# Reading a Small Protein's Grip on a Clostridium Target, One Change at a Time

The target is a putative Se/S carrier protein-like domain-containing protein from Clostridium. The binder is a 72-residue minibinder: a loop-like N-terminal tail followed by helices, two of which do most of the touching.

The target's sequence: MISVQYYIVTFINTHEAIKAESEAKKVDMKFNVIPTPTQISKSCGISLKVDEENMPKIYELIEADKIVYKNIYYKNENNEIEVIK

The starting binder's sequence: EPFLDPDVDYSVAETRSMIRAVLRQSRMLRRYARENGLEKDPAMIRILRSLRRNAPEAMRYLRARKAKDAAQ

The two are predicted to dock like this:
């Protein structure tokens, strides 16, 4: 069975995570706030879970300097977490 | 959106670890909010509410697993 695929956006600190949540909410994009997966180290303990359909909005916010992220990960069809950026 | 991936069969140990992570992050964020005067900030309230829902979801998963096992 192929696992559900999604993206995880991580942050350097809590301030940037809170701002990212606020900006994502302002553009009414779909996302969840989750604890950062334990496999991911040296990041703020909260992250955004975003489906593929909504990732273009994340990239728009990044390009507009409204969101500052540390890394973006992708959870692939084999339930493995890969760094994308 | 659900916190748990519906296609993954989480072990008891994995589910307990996820619950601990939710509780740890909720506690740390409440402290952060107090220290920075953000207790009434709308984004902070939404974040804490989101994390608070994740633990009950994981607890329901564990109970469903135990009930399924007991029905055999």

Every structure and every binding result here is a computer model's prediction; nothing was measured in a laboratory.

In the starting design, the binder's tail runs along target strands and loops. E1 touches the target's K30 and N32, with D51 nearby, and F3 sits against I34 and P35. D5 forms a salt bridge with K75, and D7 rests on M1. Helix 1 then lays A21, V22 and Q25 over the target's P35, with L29 on I46 and Y32 on T14 and I18. Helix 2 adds I47 over I18, E21, V33 and I46, while R46 forms a salt bridge with E21.

Each design below alters the best one so far, which I call the parent. A change is kept only if the predicted binding improves.

## A21→S

Is A21→S, in helix 1, a favourable change for binding the target? Neutral, by prediction: neither favourable nor harmful. The parent's A21 makes a small contact with the target's P35, and S21 only grazes it. Both side chains are tiny, so there was probably little contact to lose. The parent stays as it was.

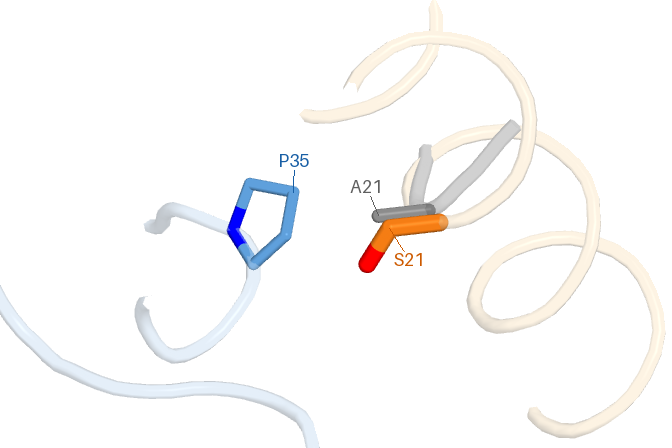
Close-up of A21→S beside the target's P35, with the old side chain in gray, the new one in orange and the target's residues in blue. In every panel, a dashed line is a polar contact in that particular model; the text follows the consensus of the predictions, so the two can differ.

## Q25→E

Is Q25→E harmful or helpful? Neither, apparently; the model ranks the two about equal. Q25 lies in helix 1 against the target's P35, G45 and I46. E25 keeps the first two contacts and gives up I46. The side chains are similar in size and both polar, which may be why the added negative charge makes little difference. The parent is unchanged.

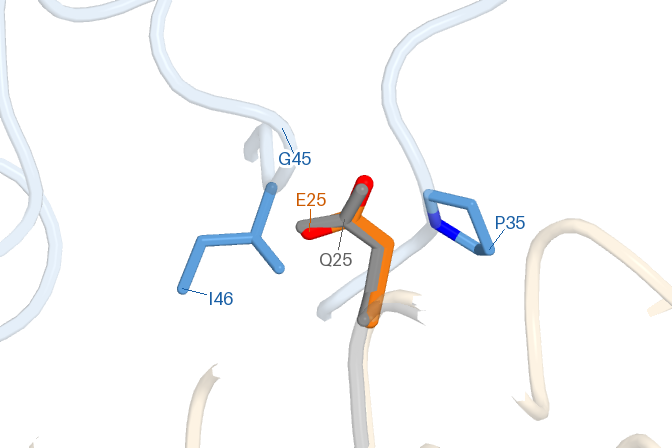
Close-up of Q25→E with the target's P35, G45 and I46.

## E1→M

Is the E1→M variant worse at binding than the parent? No, it's predicted to be better, and by a wide margin. E1, at the tip of the tail, touches the target's K30 and N32 but sits near D51, which carries the same negative charge. M1 spreads over K30, F31, N32, K49, V50 and D51, and the binder's backbone keeps its hydrogen bond to N32. Further along, F3's backbone gains a hydrogen bond to K49, and D5 gains one to Y6. Methionine is long, greasy and uncharged, so it likely gains contact while removing the clash of charges. M1 is carried forward.

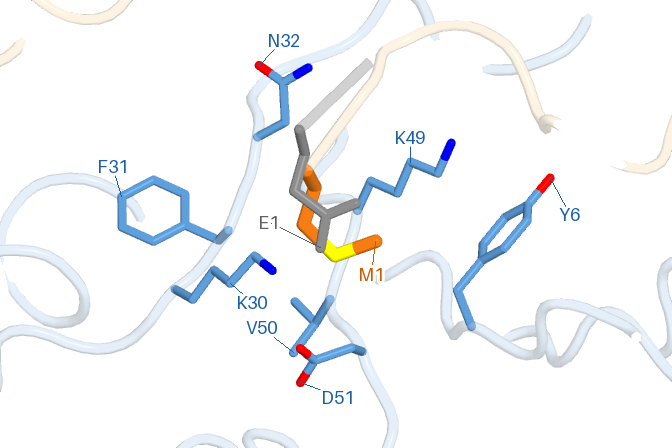
Close-up of E1→M with the target's Y6, K30, F31, N32, K49, V50 and D51.

## P6→A + S17→Q + Q25→E

Rate P6→A, S17→Q and Q25→E together as positive, negative or null for affinity. Positive, most likely: the model ranks this design plainly better. Its contacts don't show why. P6, in the tail, rests on the target's V4, and A6 scarcely reaches it. Position 17, in helix 1, has no steady contact before or after. E25 again holds P35 and G45 without I46. Elsewhere, D7 loses a hydrogen bond to S3, and I47 loses V33. Q25→E was neutral alone in an earlier parent, but that doesn't settle which change matters here. All three are carried forward.

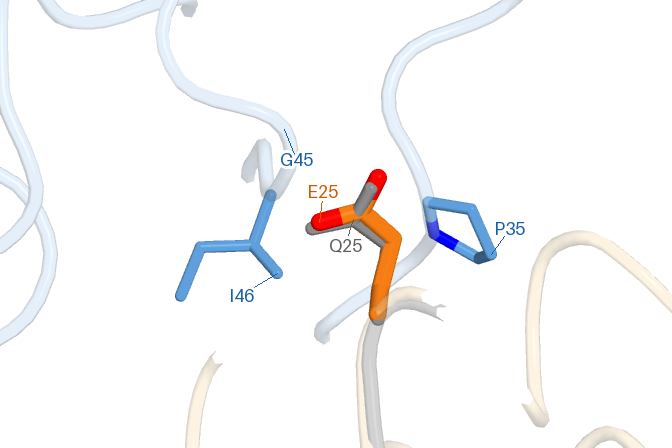
Close-up of Q25→E, one of the three changes, with the target's P35, G45 and I46.

## M1→R

Is M1→R a favourable change for binding the target? No, unfavourable, according to the prediction. R1 does form a salt bridge with the target's D51, and the backbone hydrogen bond to N32 survives. But the side chain gives up its contacts with K30, F31, N32, K49 and V50. Two of those are lysines, so a positive charge is probably a poor fit for this stretch even with D51 close by. M1 stays.

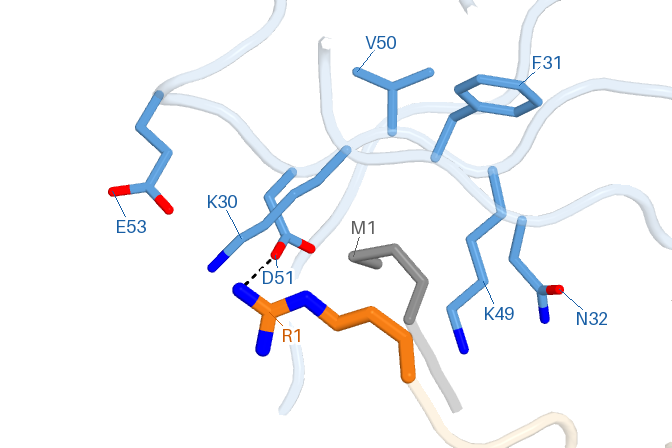
Close-up of M1→R with the target's K30, F31, N32, K49, V50, D51 and E53.

## E25→V + A43→H + R46→N

Are E25→V, A43→H and R46→N harmful or helpful as a set? Harmful, apparently, in the model's ranking. The binder also settles in a different pose, so contacts can't be compared one for one. V25 now meets I18, E21, V33 and I46 instead of P35 and G45. H43, in helix 2, finds T36 and T38, where A43 had only grazed the target. N46 has no steady contact, whereas R46 had packed on E21 and K25 and formed a salt bridge with E21. Losing that charge pairing may contribute, but the three changes can't be separated. The parent stands.

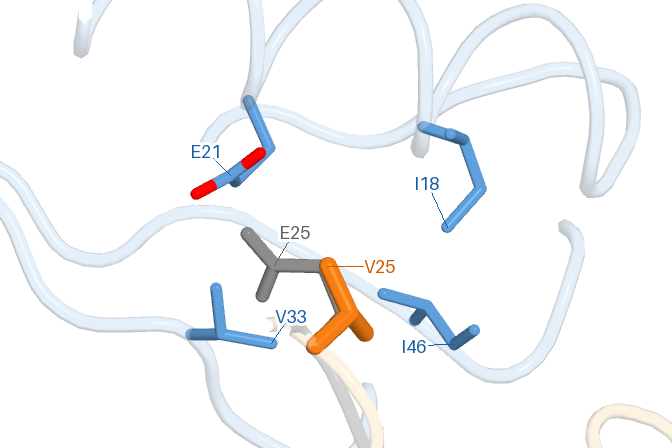
Close-up of E25→V, with the old binder laid onto the new pose, and the target's I18, E21, V33 and I46.

## D7→E + A21→Y + A43→D

Is the variant with D7→E, A21→Y and A43→D worse at binding than the parent? Yes, much worse, by prediction. The model doesn't settle on a trustworthy placement, so the new contacts can't be read. In the parent, D7 forms a salt bridge with the target's K75 and a hydrogen bond to the backbone of V4, A21 sits on P35, and A43 barely meets the target. Tyrosine is far bulkier than alanine and may not fit against P35, though any of the three could be responsible. None is kept.

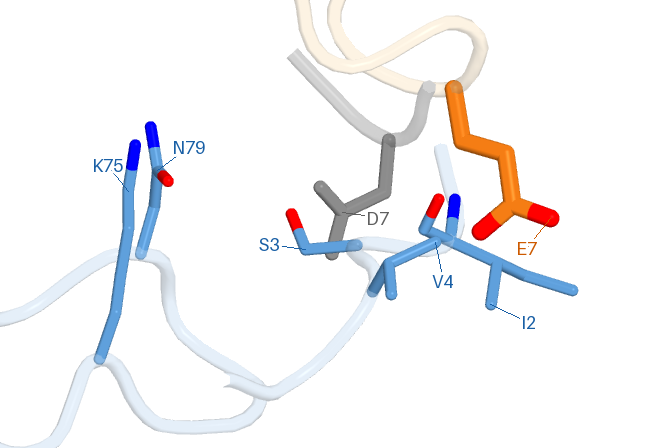
Close-up of D7→E, one of the three changes, with the target's I2, S3, V4, K75 and N79.

## P2→A

Rate P2→A as positive, negative or null for affinity. Null, most likely: the computed ranking barely moves. P2 lies in the tail, and its contact is a hydrogen bond from the binder's backbone to the target's K49. A2 makes the same bond. Since the side chain isn't what holds K49, trimming it probably costs little. P2 remains in the parent.

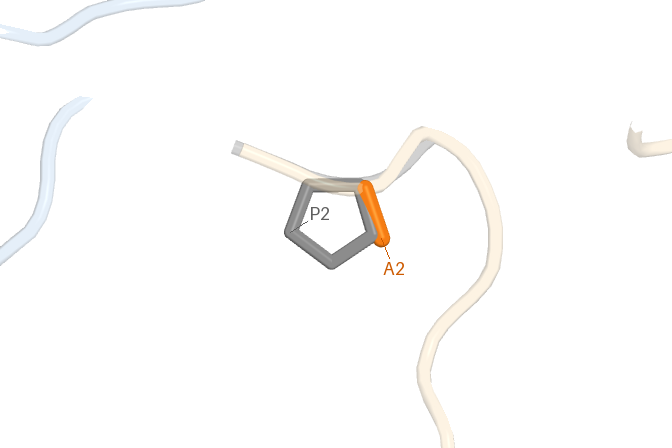
Close-up of P2→A, with no target residue close enough to be drawn.

## E25→D + Y32→F + N54→D

Are E25→D, Y32→F and N54→D, made together, favourable for binding the target? No, strongly unfavourable, the model predicts. Again there is no reliable placement from which to read new contacts. In the parent, E25 covers P35 and G45, and Y32 packs on T14 and I18. N54, in helix 2, makes hydrogen bonds to N32 and to the backbone of V33. Aspartate adds a negative charge at position 54 and may disturb that pairing, but this design can't isolate it. The parent is unchanged.

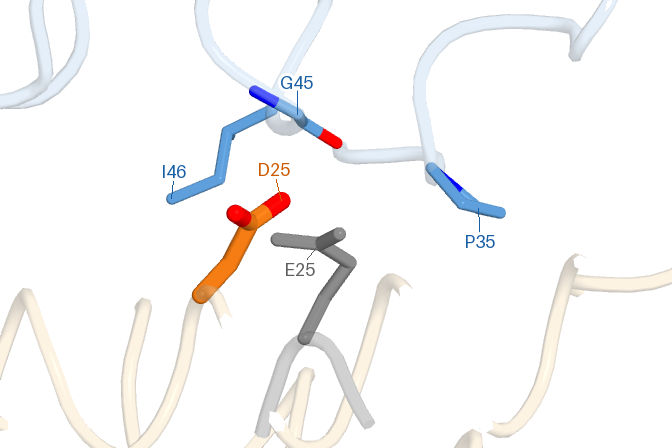
Close-up of E25→D, one of the three changes, with the target's P35, G45 and I46.

## S50→Q

Is S50→Q harmful or helpful? Neither, apparently; predicted binding stays about level. S50, in helix 2, packs on the target's V33. Q50 keeps that contact, and its longer polar side chain adds a hydrogen bond to E21. An extra hydrogen bond on paper doesn't always lift the prediction, perhaps because polar groups also give up water to make one. S50 stays.

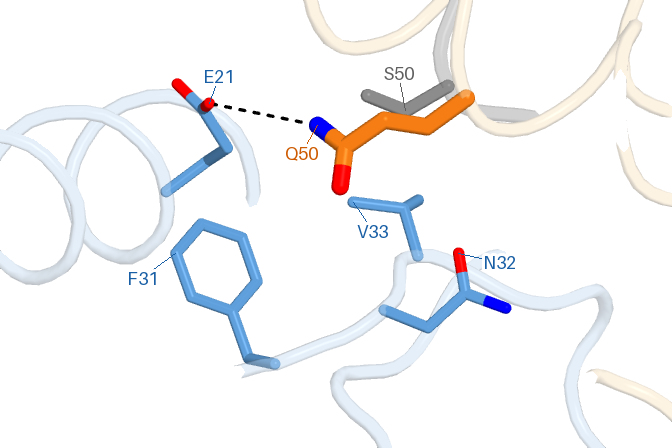
Close-up of S50→Q with the target's E21, F31, N32 and V33.

## E25→L

Is the E25→L variant worse at binding than the parent? Yes, far worse, by prediction. That may surprise, because L25 keeps P35 and G45 and adds I46. The only contact lost is a distant one, between M1 and K30. The contacts therefore don't explain the size of the drop. One possibility is that this spot prefers a polar side chain, since glutamine and glutamate ranked alike here in the original design. E25 stays.

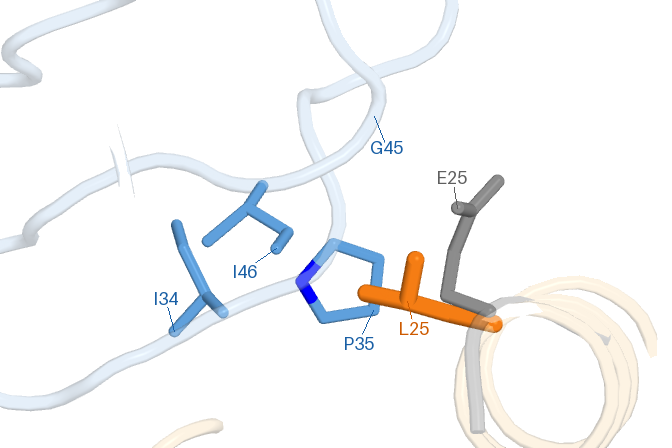
Close-up of E25→L with the target's I34, P35, G45 and I46.

## D7→L + E25→D + N54→I

Rate D7→L, E25→D and N54→I together as positive, negative or null for affinity. Strongly negative, most likely, on the model's ranking. L7 has no steady contact, so the salt bridge to K75 and the hydrogen bond to V4's backbone are gone. I54 packs on P35 but can't replace N54's hydrogen bonds to N32 and V33. D25 touches G45 and I46. M1 also loses F31, K49 and the backbone bond to N32. Swapping polar side chains for greasy ones at 7 and 54 probably hurts, though the shares can't be divided. The parent stands.

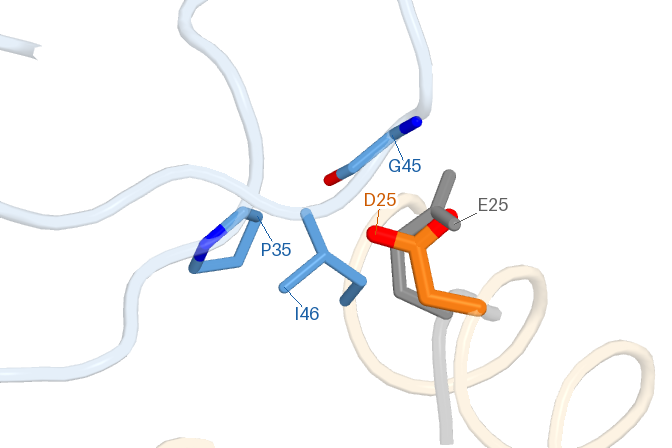
Close-up of E25→D, one of the three changes, with the target's P35, G45 and I46.

## M1→N + E25→Q + S50→N

Are M1→N, E25→Q and S50→N favourable together for binding the target? No, very unfavourable, by prediction. N1 has no steady contact, where M1 had covered six target residues. Q25 touches G45 and I46, and N50 makes a hydrogen bond to the backbone of V33. Beyond those sites, F3's backbone loses its bond to K49, A21 loses P35, and L51 loses V33. The emptied tip of the tail is the most visible loss, but three changes arrived together. None is kept.

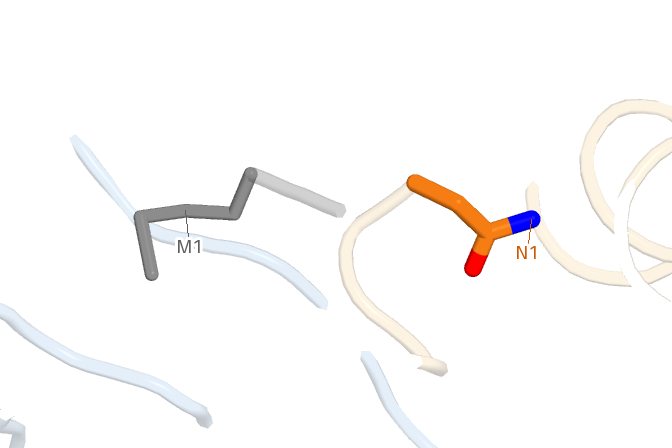
Close-up of M1→N, one of the three changes, with the old binder laid onto the new pose and no target residue close enough to be drawn.

## F3→E

Is F3→E harmful or helpful? Very harmful, apparently, in the model's estimate. In the parent, F3 packs on the target's I34 and P35, and its backbone bonds to K49. E3 has no steady contact at all. M1 suffers too, losing K30, F31 and its backbone bond to N32. A charged side chain is likely a poor match for the greasy surface of I34 and P35. F3 stays.

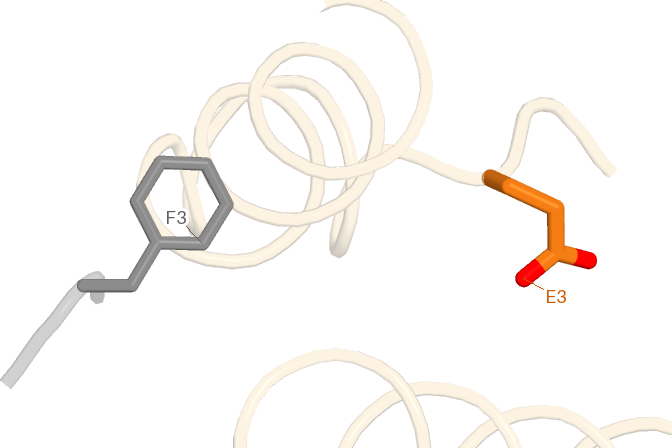
Close-up of F3→E, with the old binder laid onto the new pose and no target residue close enough to be drawn.

## F3→K + D5→Y + A43→V

Is the variant with F3→K, D5→Y and A43→V worse at binding than the parent? Yes, far worse, the model predicts. The pose shifts, and K3 only brushes E80 and E82. Y5 grazes Q39, N79 and E80, whereas D5 had a salt bridge with K49, packed on K75 and Y6, and made a hydrogen bond to Y6. V43 touches as lightly as A43 did. Losing both the aromatic ring at 3 and the negative charge at 5 probably loosens the tail, but this design can't apportion the harm. The parent is unchanged.

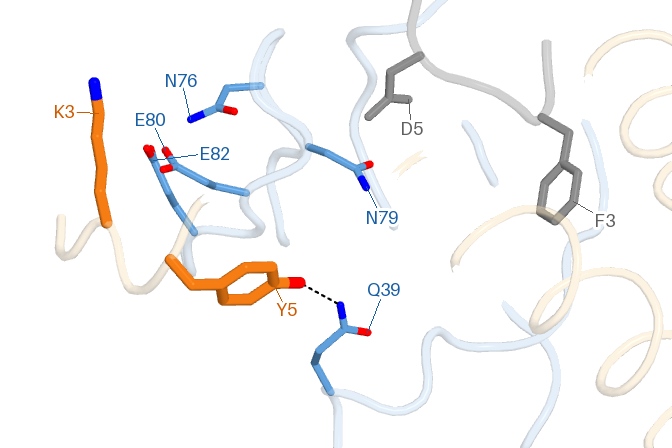
Close-up of F3→K and D5→Y, with the old binder laid onto the new pose, and the target's Q39, N76, N79, E80 and E82.

## M1→N

Rate M1→N, now by itself, as positive, negative or null for affinity. Strongly negative, most likely, by prediction. N1 scarcely reaches K49, and the backbone bonds from M1 to N32 and from F3 to K49 both vanish. Asparagine is shorter and more polar than methionine, which likely leaves this stretch of target uncovered. This change alone is enough for a large predicted loss, so it could account for much of the earlier triple's result. M1 stays.

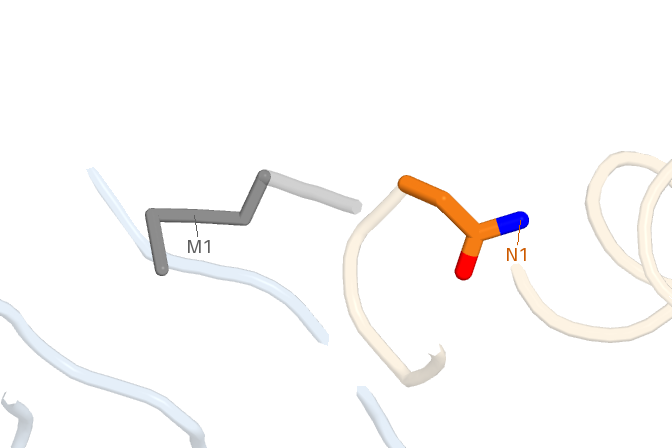
Close-up of M1→N alone, with the old binder laid onto the new pose and no target residue close enough to be drawn.

## P56→I

Is P56→I a favourable change for binding the target? Yes, favourable, according to the model. Yet position 56, in helix 2, has no steady contact with the target before or after. I47 gains V33, while L51 loses V33 and P35, so the contacts don't explain the gain. Proline generally fits poorly within a helix, so isoleucine may simply steady helix 2, though that is only an inference. I56 is carried forward.

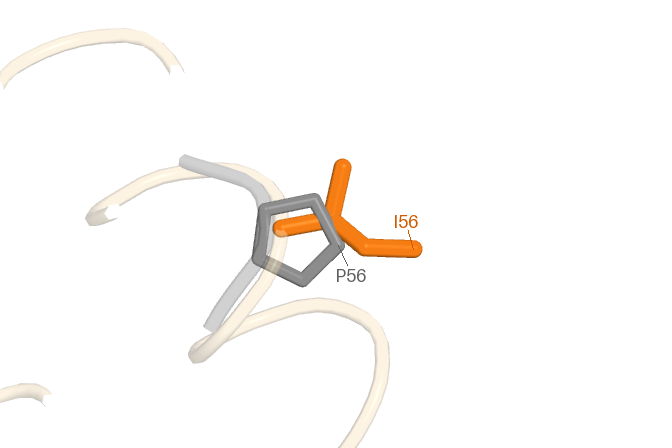
Close-up of P56→I, with no target residue close enough to be drawn.

## D5→E + L38→K + R46→E

Are D5→E, L38→K and R46→E harmful or helpful together? Harmful, apparently, by the model's ranking. E5 keeps Y6 and the salt bridge with K49 but loses K75. K38, in a loop, no longer grazes I18. E46 pairs with K25 in place of R46's salt bridge with E21, and its packing on both residues goes. Nearby, D7 loses S3 and V4. Keeping a charge of the right sign at position 5 evidently doesn't rescue the set, and no single change can be blamed. The parent stands.

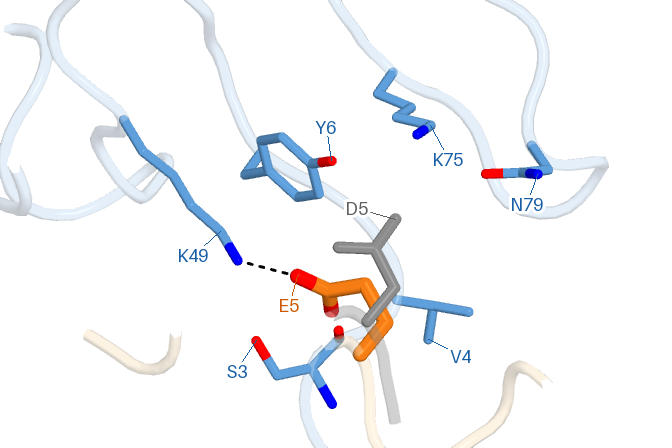
Close-up of D5→E, one of the three changes, with the target's S3, V4, Y6, K49, K75 and N79.

## The design that comes out on top

The best overall is the P56→I design. It carries E1→M, P6→A, S17→Q, Q25→E and P56→I, and its predicted binding is far better than the starting design's.

The final binder's sequence: MPFLDADVDYSVAETRQMIRAVLRESRMLRRYARENGLEKDPAMIRILRSLRRNAIEAMRYLRARKAKDAAQ

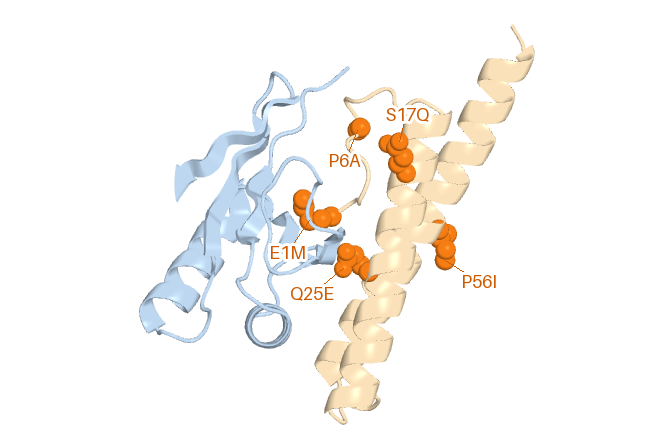
The whole final complex, with the target in pale blue, the binder in pale orange and the side chains that differ from the start as orange spheres.

## What this target wants from a binder

The predictions favor a tail that lies snugly along the target's strands. At position 1 they favor a long, uncharged, greasy side chain over K30, F31, K49 and V50. Methionine beat glutamate, arginine and asparagine there, even though arginine could pair with D51. At position 3 they favor an aromatic ring on I34 and P35. Glutamate alone was far worse, and lysine did badly in company.

Acidic side chains at positions 5 and 7 suit the target's K49 and K75. Every design that altered either one lost ground, but always alongside other changes, so this is a lean, not a proof. The same caution covers R46, which faces E21, and N54, which bonds to N32 and V33. At position 2 the backbone does the work, and alanine served as well as proline.

On helix 1, position 25 seems to want a polar side chain near P35 and G45. Glutamine and glutamate were interchangeable in the original design, while leucine was far worse despite touching more. Small residues suit position 21 beside P35, and position 50 on helix 2 accepts serine or glutamine.

What to avoid, then, is charge or a short polar group at the tip of the tail, charge in place of F3, and grease at position 25. Two cautions go with that. More contacts didn't always mean better predicted binding, and a residue that never touches the target, like the one at position 56, can still matter.